User: A tyrosine on one strand of my target, a DEAD/DEAH box helicase from Enterobacteriaceae, is surrounded by residues of a 67-residue minibinder. How does the binder sit around it?

Target: MNQRRKVITYVDAICGSGKSTTLQHYIKSSLLTNSEAIPPRFLLVMPTHELCGQVREELEQRRRVKSYHVDTETEAVNLLISTLEYDFQHSVIICTHQCFIHYCYRAALETELQNLLRNFSIFVDE

Starting binder: QDLFPKPGDPNVVFFTDSGKSIDDIERQLSSVLRTPIPKPVFKPSDKPRIIRFVIDDDGNVREVEIN

Co-folded model of the target and the binder:
Amino acid sequence: MNQRRKVITYVDAICGSGKSTTLQHYIKSSLLTNSEAIPPRFLLVMPTHELCGQVREELEQRRRVKSYHVDTETEAVNLLISTLEYDFQHSVIICTHQCFIHYCYRAALETELQNLLRNFSIFVDE
Amino acid sequence: QDLFPKPGDPNVVFFTDSGKSIDDIERQLSSVLRTPIPKPVFKPSDKPRIIRFVIDDDGNVREVEIN
Repeated sequence: MNQRRKVITYVDAICGSGKSTTLQHYIKSSLLTNSEAIPPRFLLVMPTHELCGQVREELEQRRRVKSYHVDTETEAVNLLISTLEYDFQHSVIICTHQCFIHYCYRAALETELQNLLRNFSIFVDE
Repeated sequence: QDLFPKPGDPNVVFFTDSGKSIDDIERQLSSVLRTPIPKPVFKPSDKPRIIRFVIDDDGNVREVEIN
């Protein structure tokens, strides 16, 4: 990997401003304009399982974007890790804040989990 | 004009409301990336605000507010 620069963006706006719709459009456009190189991969981090499921449905139904919600309560981190590592069938992986925080706890101790995140454009919703 | 980084750039985008940050995730991500996550300072505003931080290999942070 030759990408060592990190870009952190904050988009601050009130609820109902269209942030989720804009994100979903961005994801679809990125997939539609992708060349033969490695396709873009996205990790969406949402505050609740309910919101994860809602975004997954919108991506699948309205945008026709294959997306997977890590929706188990037990061993959710292990499922997230295996999904990020091996699931190339879904362009978008979706998990909760809690699941992602626990991933980060483990990634702090494991360089391979740190490097795995570099393969994703990560979007964290409050 | 670019709301989001170009494909292939490692990136994290935080969607926040009313200038609030997501401290827990920022702290954990800072540990994983081995770099402090800069915290934006937003004036109160009804309009959407975008602040982008670019962090180089040495940990130097440059801030760009995108109108």

Expert: That is target Tyr10. Its strand pairs with two binder strands, the first of which also pairs with target Ile122 to Glu126. A binder helix lies against the target's Phe100 to Tyr105. All structures and outcomes here are computed, with no affinity measured. Mutations are in the binder, and each step is compared with the running best, initially your starting design.

User: Ile22 rests on target Glu126, and Gln28 on Cys104 and Tyr105. What does Ile22→Phe/Gln28→Asn do?

Expert: Predicted binding is essentially unchanged, so neither is kept. Phe22 adds target His97, Val124 and Asp125, while Asn28 only grazes the helix. The effects may offset each other.

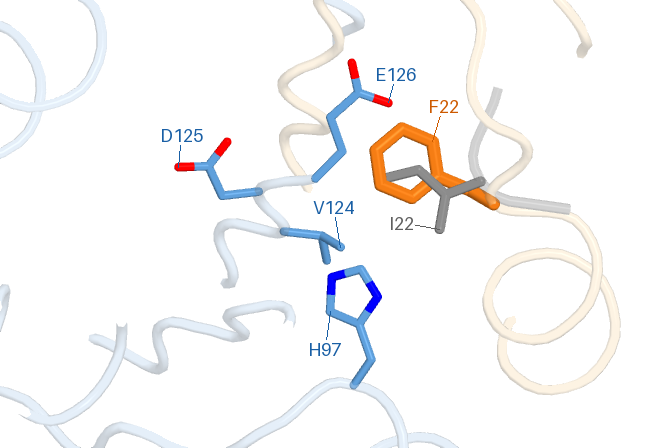
Ile22→Phe near target His97, Val124 and Glu126, with the old side chain gray, the new one orange and the target blue. Only one of the repeated predictions is pictured each time, with dashes for its possible hydrogen bonds; only those that persist from model to model count as bonds in the text.

User: And Phe15→Tyr/Ile55→Leu? Phe15 sits among target Val11, Lys19, Leu23, Phe123 and Asp125, and Ile55 pairs with Lys6's backbone.

Expert: The pair ranks lower and is dropped. No reliable pose emerges. A hydroxyl may suit that largely nonpolar pocket poorly, but Leu55 could equally be responsible.

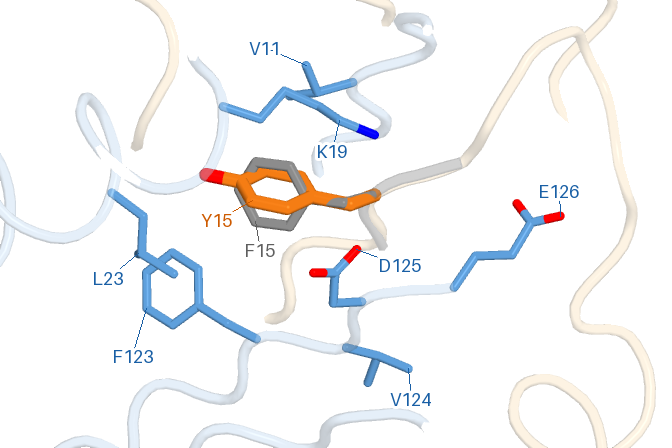
Phe15→Tyr with target Val11, Lys19, Leu23 and Phe123.

User: Glu26 hydrogen-bonds to target Tyr10, and Gln28 lies on Cys104 and Tyr105. How does Glu26→Asp/Gln28→Ala fare?

Expert: It gives a predicted gain and becomes the running best. Ala28 adds target Ile101, whereas Asp26 loses Tyr10 and sits near the like-charged Glu126. A nonpolar side chain on that hydrophobic helix face is the more plausible benefit, though neither mutation is isolated.

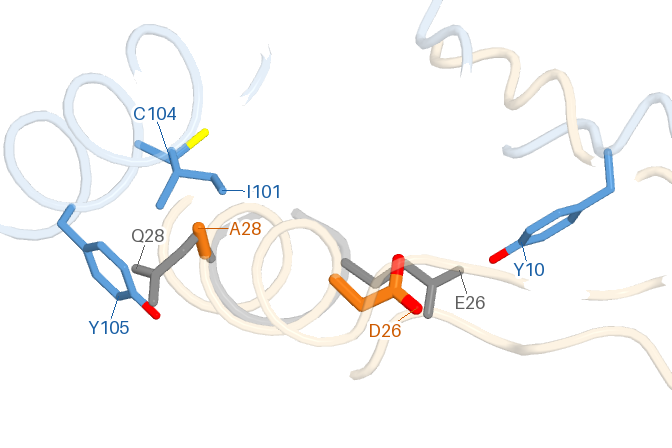
Gln28→Ala and Glu26→Asp with target Tyr10, Ile101, Cys104 and Tyr105.

User: What about Val13→Ala/Phe15→Glu? Val13 touches target Thr9 and Phe123, and Phe15 touches Val11, Lys19, Leu23 and Phe123.

Expert: The predicted loss is large, and both are discarded. The binder's placement becomes uncertain. Shrinking one hydrophobic side chain and charging another probably undermines the central strand's packing.

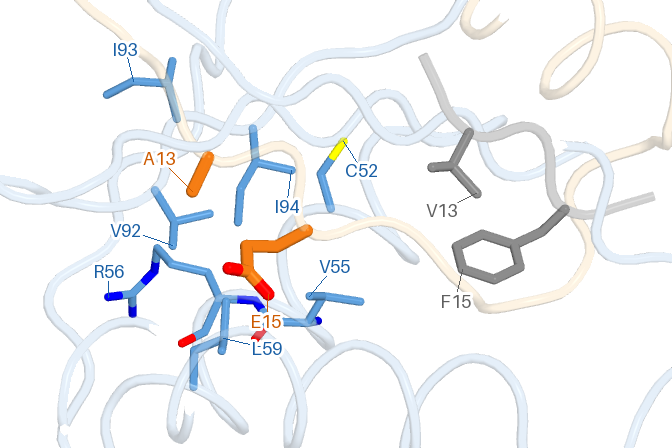
Phe15→Glu and Val13→Ala, with the variant laid onto the earlier design's pose, near target Cys52, Val55, Arg56 and Ile93.

User: Pro10 brushes target Arg5, Val7 and Arg118, while Val54 leans on Arg5. What comes of Pro10→Gln/Val54→Ile?

Expert: The modelled interaction gets much stronger, making this the running best. Gln10 pairs its backbone with target Arg5 and Val7, touches Lys6 and hydrogen-bonds to Phe120's backbone. Proline has no amide hydrogen, so replacing it plausibly extends the sheet. Ile54 stays on Arg5 and may also contribute.

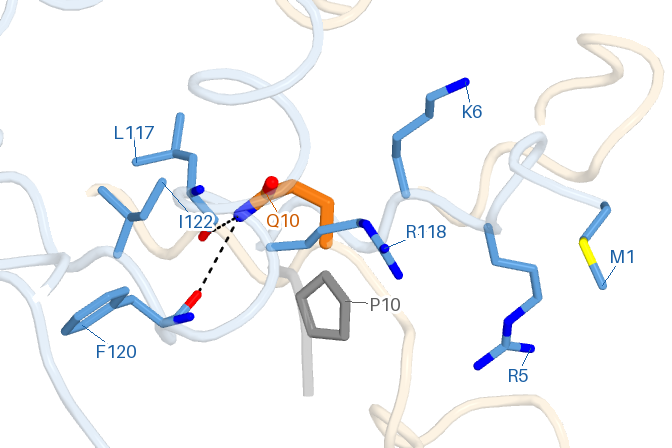
Pro10→Gln with target Arg5, Lys6, Arg118 and Phe120.

User: Phe14 covers target Ile8, Tyr10, Val124 and Glu126, and Ile50 meets Val11. Does Phe14→Tyr/Ile50→Leu matter?

Expert: It ranks about level and is set aside. Tyr14 keeps the backbone pairing and most of the packing, which may explain the tolerance. Leu50 only skims target Tyr10 and Val11.

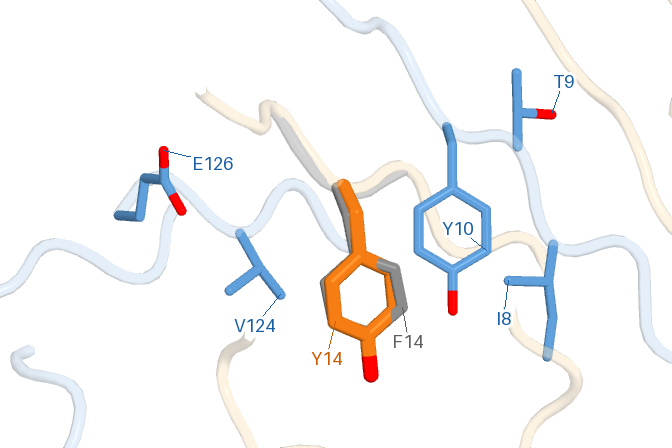
Phe14→Tyr with target Ile8, Tyr10 and Val124.

User: Next is Gln10→Ser/Leu33→Ser. Both old residues touch target Lys6, and Gln10 also bonds to Phe120's backbone.

Expert: Predicted binding is greatly reduced, so the running best stands. Ser10 retains the strand pairing but loses the Phe120 bond, and Ser33 has no lasting target contact. Short polar side chains may leave this end of the interface underpacked.

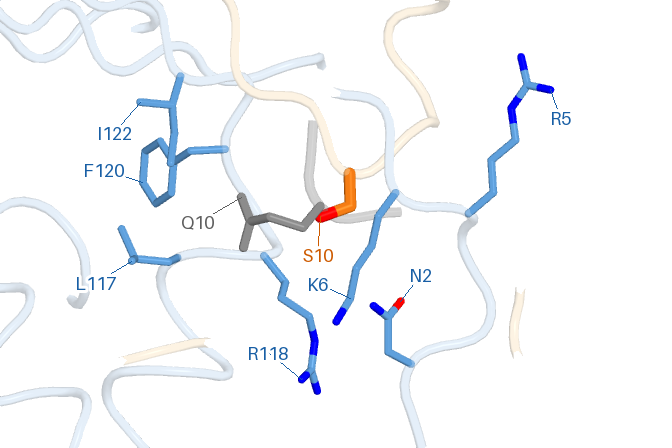
Gln10→Ser with target Arg5, Lys6 and Phe120.

User: How about Phe14→Ile/Pro38→Met? Phe14 spans target Ile8, Tyr10, Val124 and Glu126, and Pro38's backbone bonds to Tyr10.

Expert: This is predicted to be harmless, but is not adopted. Ile14 gives up target Ile8 and keeps the rest, while Met38 preserves the backbone bond. Position 14 apparently needs no aromatic ring.

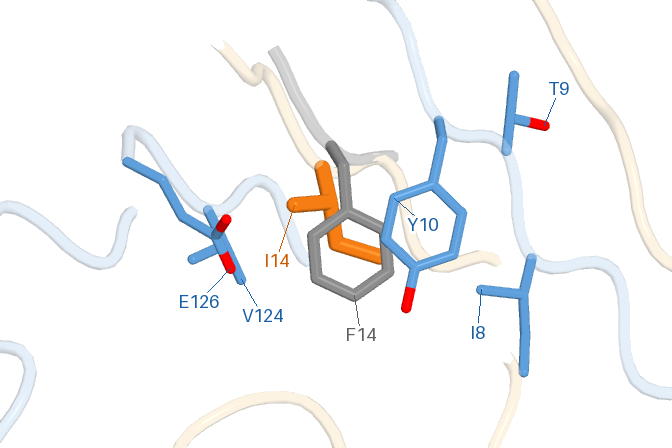
Phe14→Ile with target Ile8, Tyr10, Val124 and Glu126.

User: Ala28 contacts target Ile101, Cys104 and Tyr105, and Val32 contacts Cys104 and Ala107. What follows from Ala28→Lys/Val32→Glu?

Expert: The modelled interaction gets weaker, and both are dropped. Lys28 loses target Tyr105, and Glu32 shifts to Gln114 and Leu117. Charges probably fit this nonpolar patch poorly.

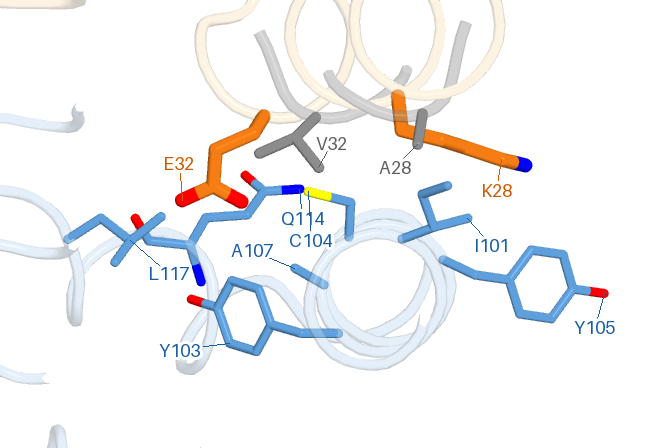
Val32→Glu and Ala28→Lys with target Ile101, Cys104, Tyr105, Gln114 and Leu117.

User: And Ile22→Leu/Pro48→Ile, where Ile22 now touches target His97 and Glu126, and Pro48 touches Ile14?

Expert: The ranking holds steady, as does the running best. Leu22 keeps the same partners, and Ile48 moves to target Ala13. These loop positions seem to accept such aliphatic replacements.

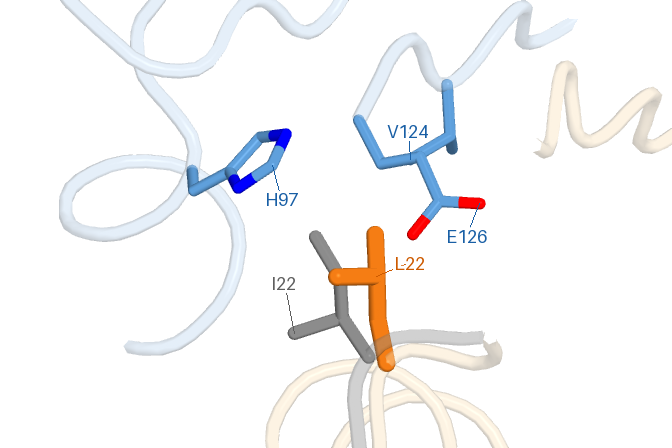
Ile22→Leu with target His97, Val124 and Glu126.

User: Asn11 hydrogen-bonds to target Ser121, and Asp57 rests on Gln3. What happens with Asn11→Trp/Asp57→His?

Expert: It is predicted to be harmful and is left behind. Trp11 still pairs with target Ile122 but trades Ser121 for packing on Val7. His57 gains a bond to Gln3's backbone, so the lost serine bond or tryptophan's bulk is the likelier cost.

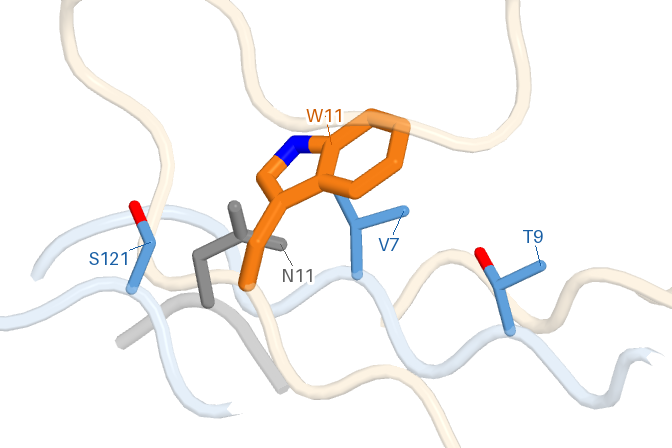
Asn11→Trp with target Val7, Thr9 and Ser121.

User: Pro48 lies on target Ile14, while Ile55 pairs with and leans on Lys6. What does Pro48→Tyr/Ile55→Leu give?

Expert: A large predicted loss, so neither stays. Tyr48 hardly reaches target Asp12, Leu55 keeps its contacts, and binder Asp2 and Phe4 lose their bonds to Arg5. Both variants with Leu55 rank lower, hinting that this strand prefers a β-branched residue, although Leu55 never appears alone.

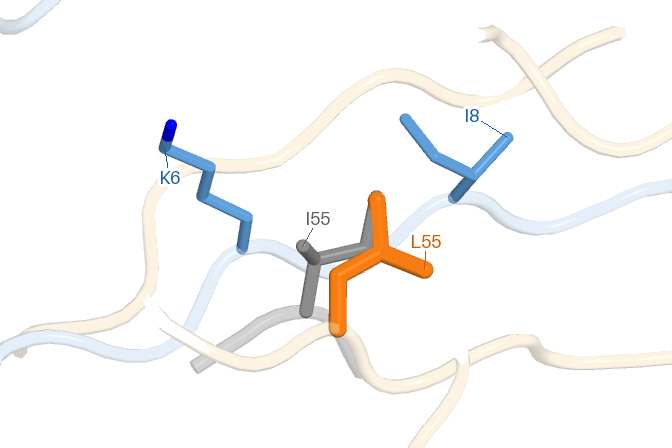
Ile55→Leu with target Lys6 and Ile8.

User: Consider Arg52→Met/Asp57→Phe. Arg52 lies across target Val7 and hydrogen-bonds to Thr9, and Asp57 touches Gln3.

Expert: It ranks far lower and is discarded. Met52 touches target Thr9 without the hydrogen bond and leaves Val7, while Phe57 moves to Lys6. Losing arginine's reach and polar tip may be costly, but Phe57 could share the blame.

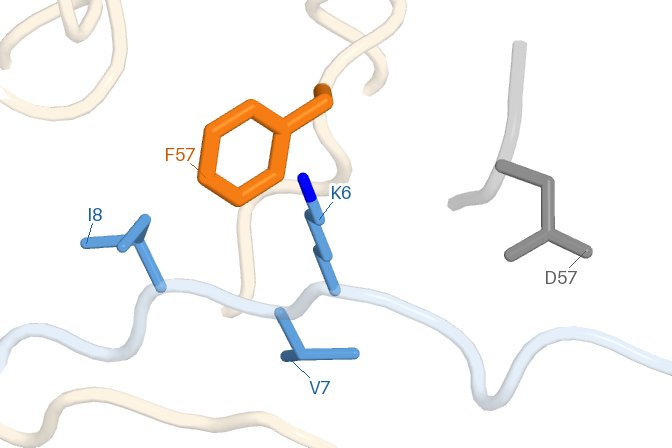
Asp57→Phe, with the old binder laid onto the new pose, near target Lys6, Val7 and Ile8.

User: Asp46 just brushes target Ile14, and Arg49 pairs with Asp12's backbone. What of Asp46→Glu/Arg49→Lys?

Expert: There is no real predicted change, and neither is kept. Glu46 makes no stable contact, and Lys49 retains the pairing. Both charges are preserved, so probably little is disturbed.

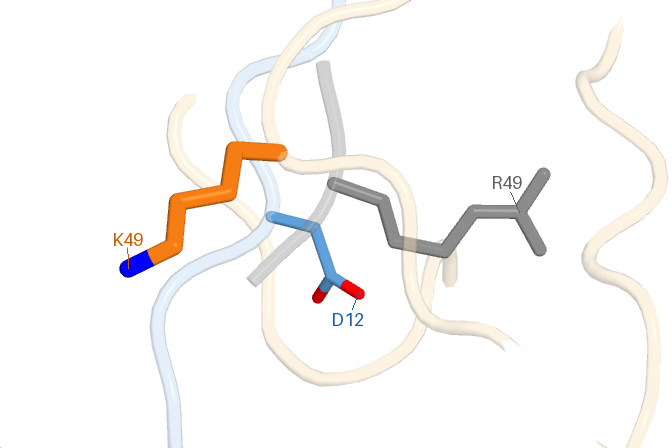
Arg49→Lys beside target Asp12.

User: Gln10 pairs with target Arg5 and Val7 and bonds to Phe120, while Asp17 sits near the like-charged Asp12. How does Gln10→Ile/Asp17→Lys compare?

Expert: It comes out about even and is not carried forward. Ile10 keeps the pairing and packs against target Lys6 and Arg118, suggesting that packing can replace glutamine's side-chain bond. Lys17 only grazes Asp12, Ala13 and Glu126, forming no salt bridge.

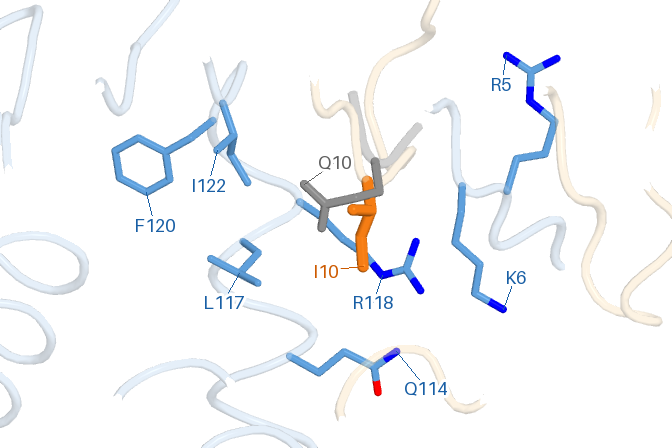
Gln10→Ile with target Arg5, Lys6, Arg118 and Phe120.

User: Then Arg49→His/Asp57→Gln, starting from Arg49's pairing with target Asp12 and Asp57's contact with Gln3?

Expert: Predicted binding is unchanged, and the running best remains. His49 pairs just as arginine and lysine do, so this position seems to work through its backbone. Gln57 lightly touches target Asn2 and Gln3.

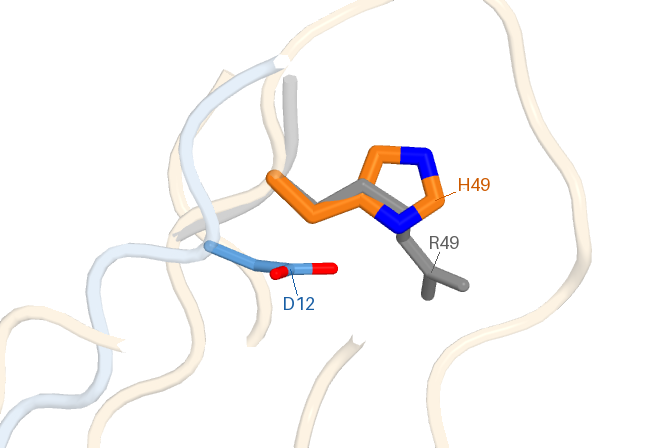
Arg49→His beside target Asp12.

User: Asp9 forms a salt bridge with target Arg5, and Ala28 sits on Ile101, Cys104 and Tyr105. Where does Asp9→Glu/Ala28→Gln land?

Expert: Far lower in the ranking, so both are dropped. Glu9 keeps the salt bridge, but binder Asp2 and Phe4 lose their bonds to target Arg5. Gln28 gives up Ile101. This fits a nonpolar preference at 28, though the longer Glu9 may also unsettle its loop.

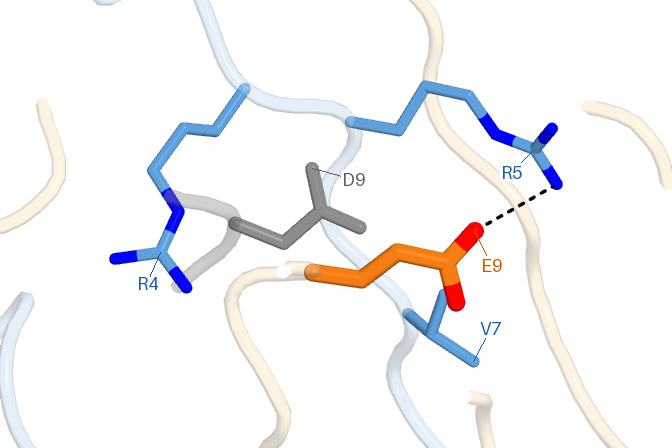
Asp9→Glu with target Arg4, Arg5 and Val7.

User: What about Ser21→Asn/Ala28→Leu? Ser21 skims target Glu126, and Ala28 touches Ile101, Cys104 and Tyr105.

Expert: The pair is predicted to be harmless, without displacing the running best. Asn21 has no persistent contact, and Leu28 keeps all three partners. Nonpolar character therefore seems to matter more than small size at 28.

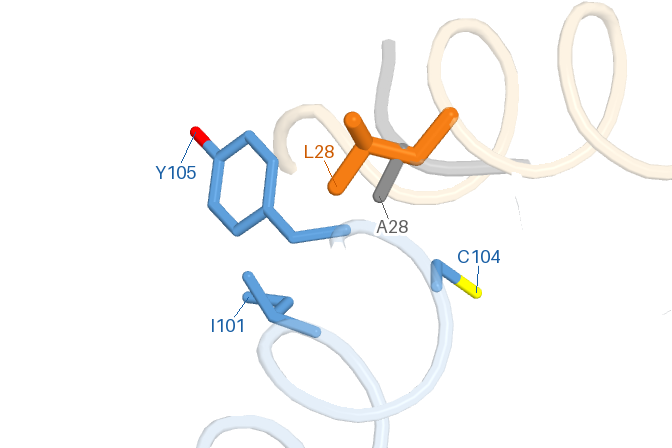
Ala28→Leu with target Ile101, Cys104 and Tyr105.

User: Gln1 has no regular target contact, and Phe15 packs against Val11, Leu23 and Phe123. What does Gln1→Asn/Phe15→Leu do?

Expert: Predicted binding is improved, and this becomes the running best. Leu15 keeps its backbone pairing and packs against target Val11, Lys19 and Leu23, while binder Thr16 regains bonds to Asp12 and Lys19. Asn1 stays clear of the target, so a better fit of leucine is the likelier, though unisolated, cause.

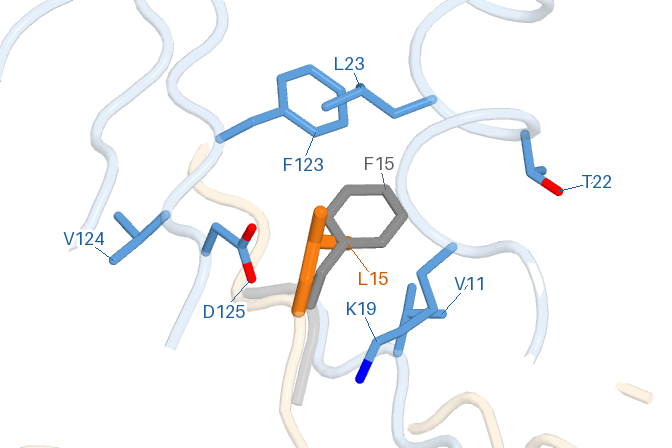
Phe15→Leu with target Val11, Lys19, Leu23 and Phe123.

User: Which design is best overall?

Expert: The one carrying Gln1→Asn/Pro10→Gln/Phe15→Leu/Glu26→Asp/Gln28→Ala/Val54→Ile. It ranks far higher than the start, and its interface is confidently predicted.

Final binder: NDLFPKPGDQNVVFLTDSGKSIDDIDRALSSVLRTPIPKPVFKPSDKPRIIRFIIDDDGNVREVEIN

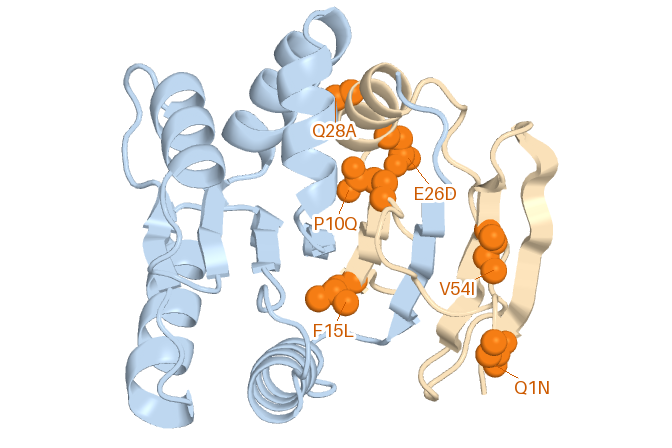
The whole final complex, target pale blue and binder pale orange, with side chains that differ from the start as orange spheres.

User: So what does this target want from a binder?

Expert: The predictions favor a shared sheet, with binder residues 10 to 16 running between target Arg5 to Ala13 and Ile122 to Glu126, and residues 49 to 55 pairing on the first stretch's other side. At binder position 10 they favor a backbone able to donate a hydrogen bond and a substantial side chain, such as glutamine or isoleucine. They favor valine at 13, leucine at 15, and nonpolar residues at 28 and 32 against the target helix around Cys104. Positions 14, beside target Tyr10, and 22 accept several hydrophobic side chains, while 49 tolerates lysine or histidine.

Binder Asp9, Asn11, Leu33, Arg52 and Ile55 look worth keeping, as variants replacing them rank lower. The predictions disfavor proline at 10, tyrosine or glutamate at 15, and charges on the helix's contact face. Because every step pairs two mutations, each of these preferences remains an inference.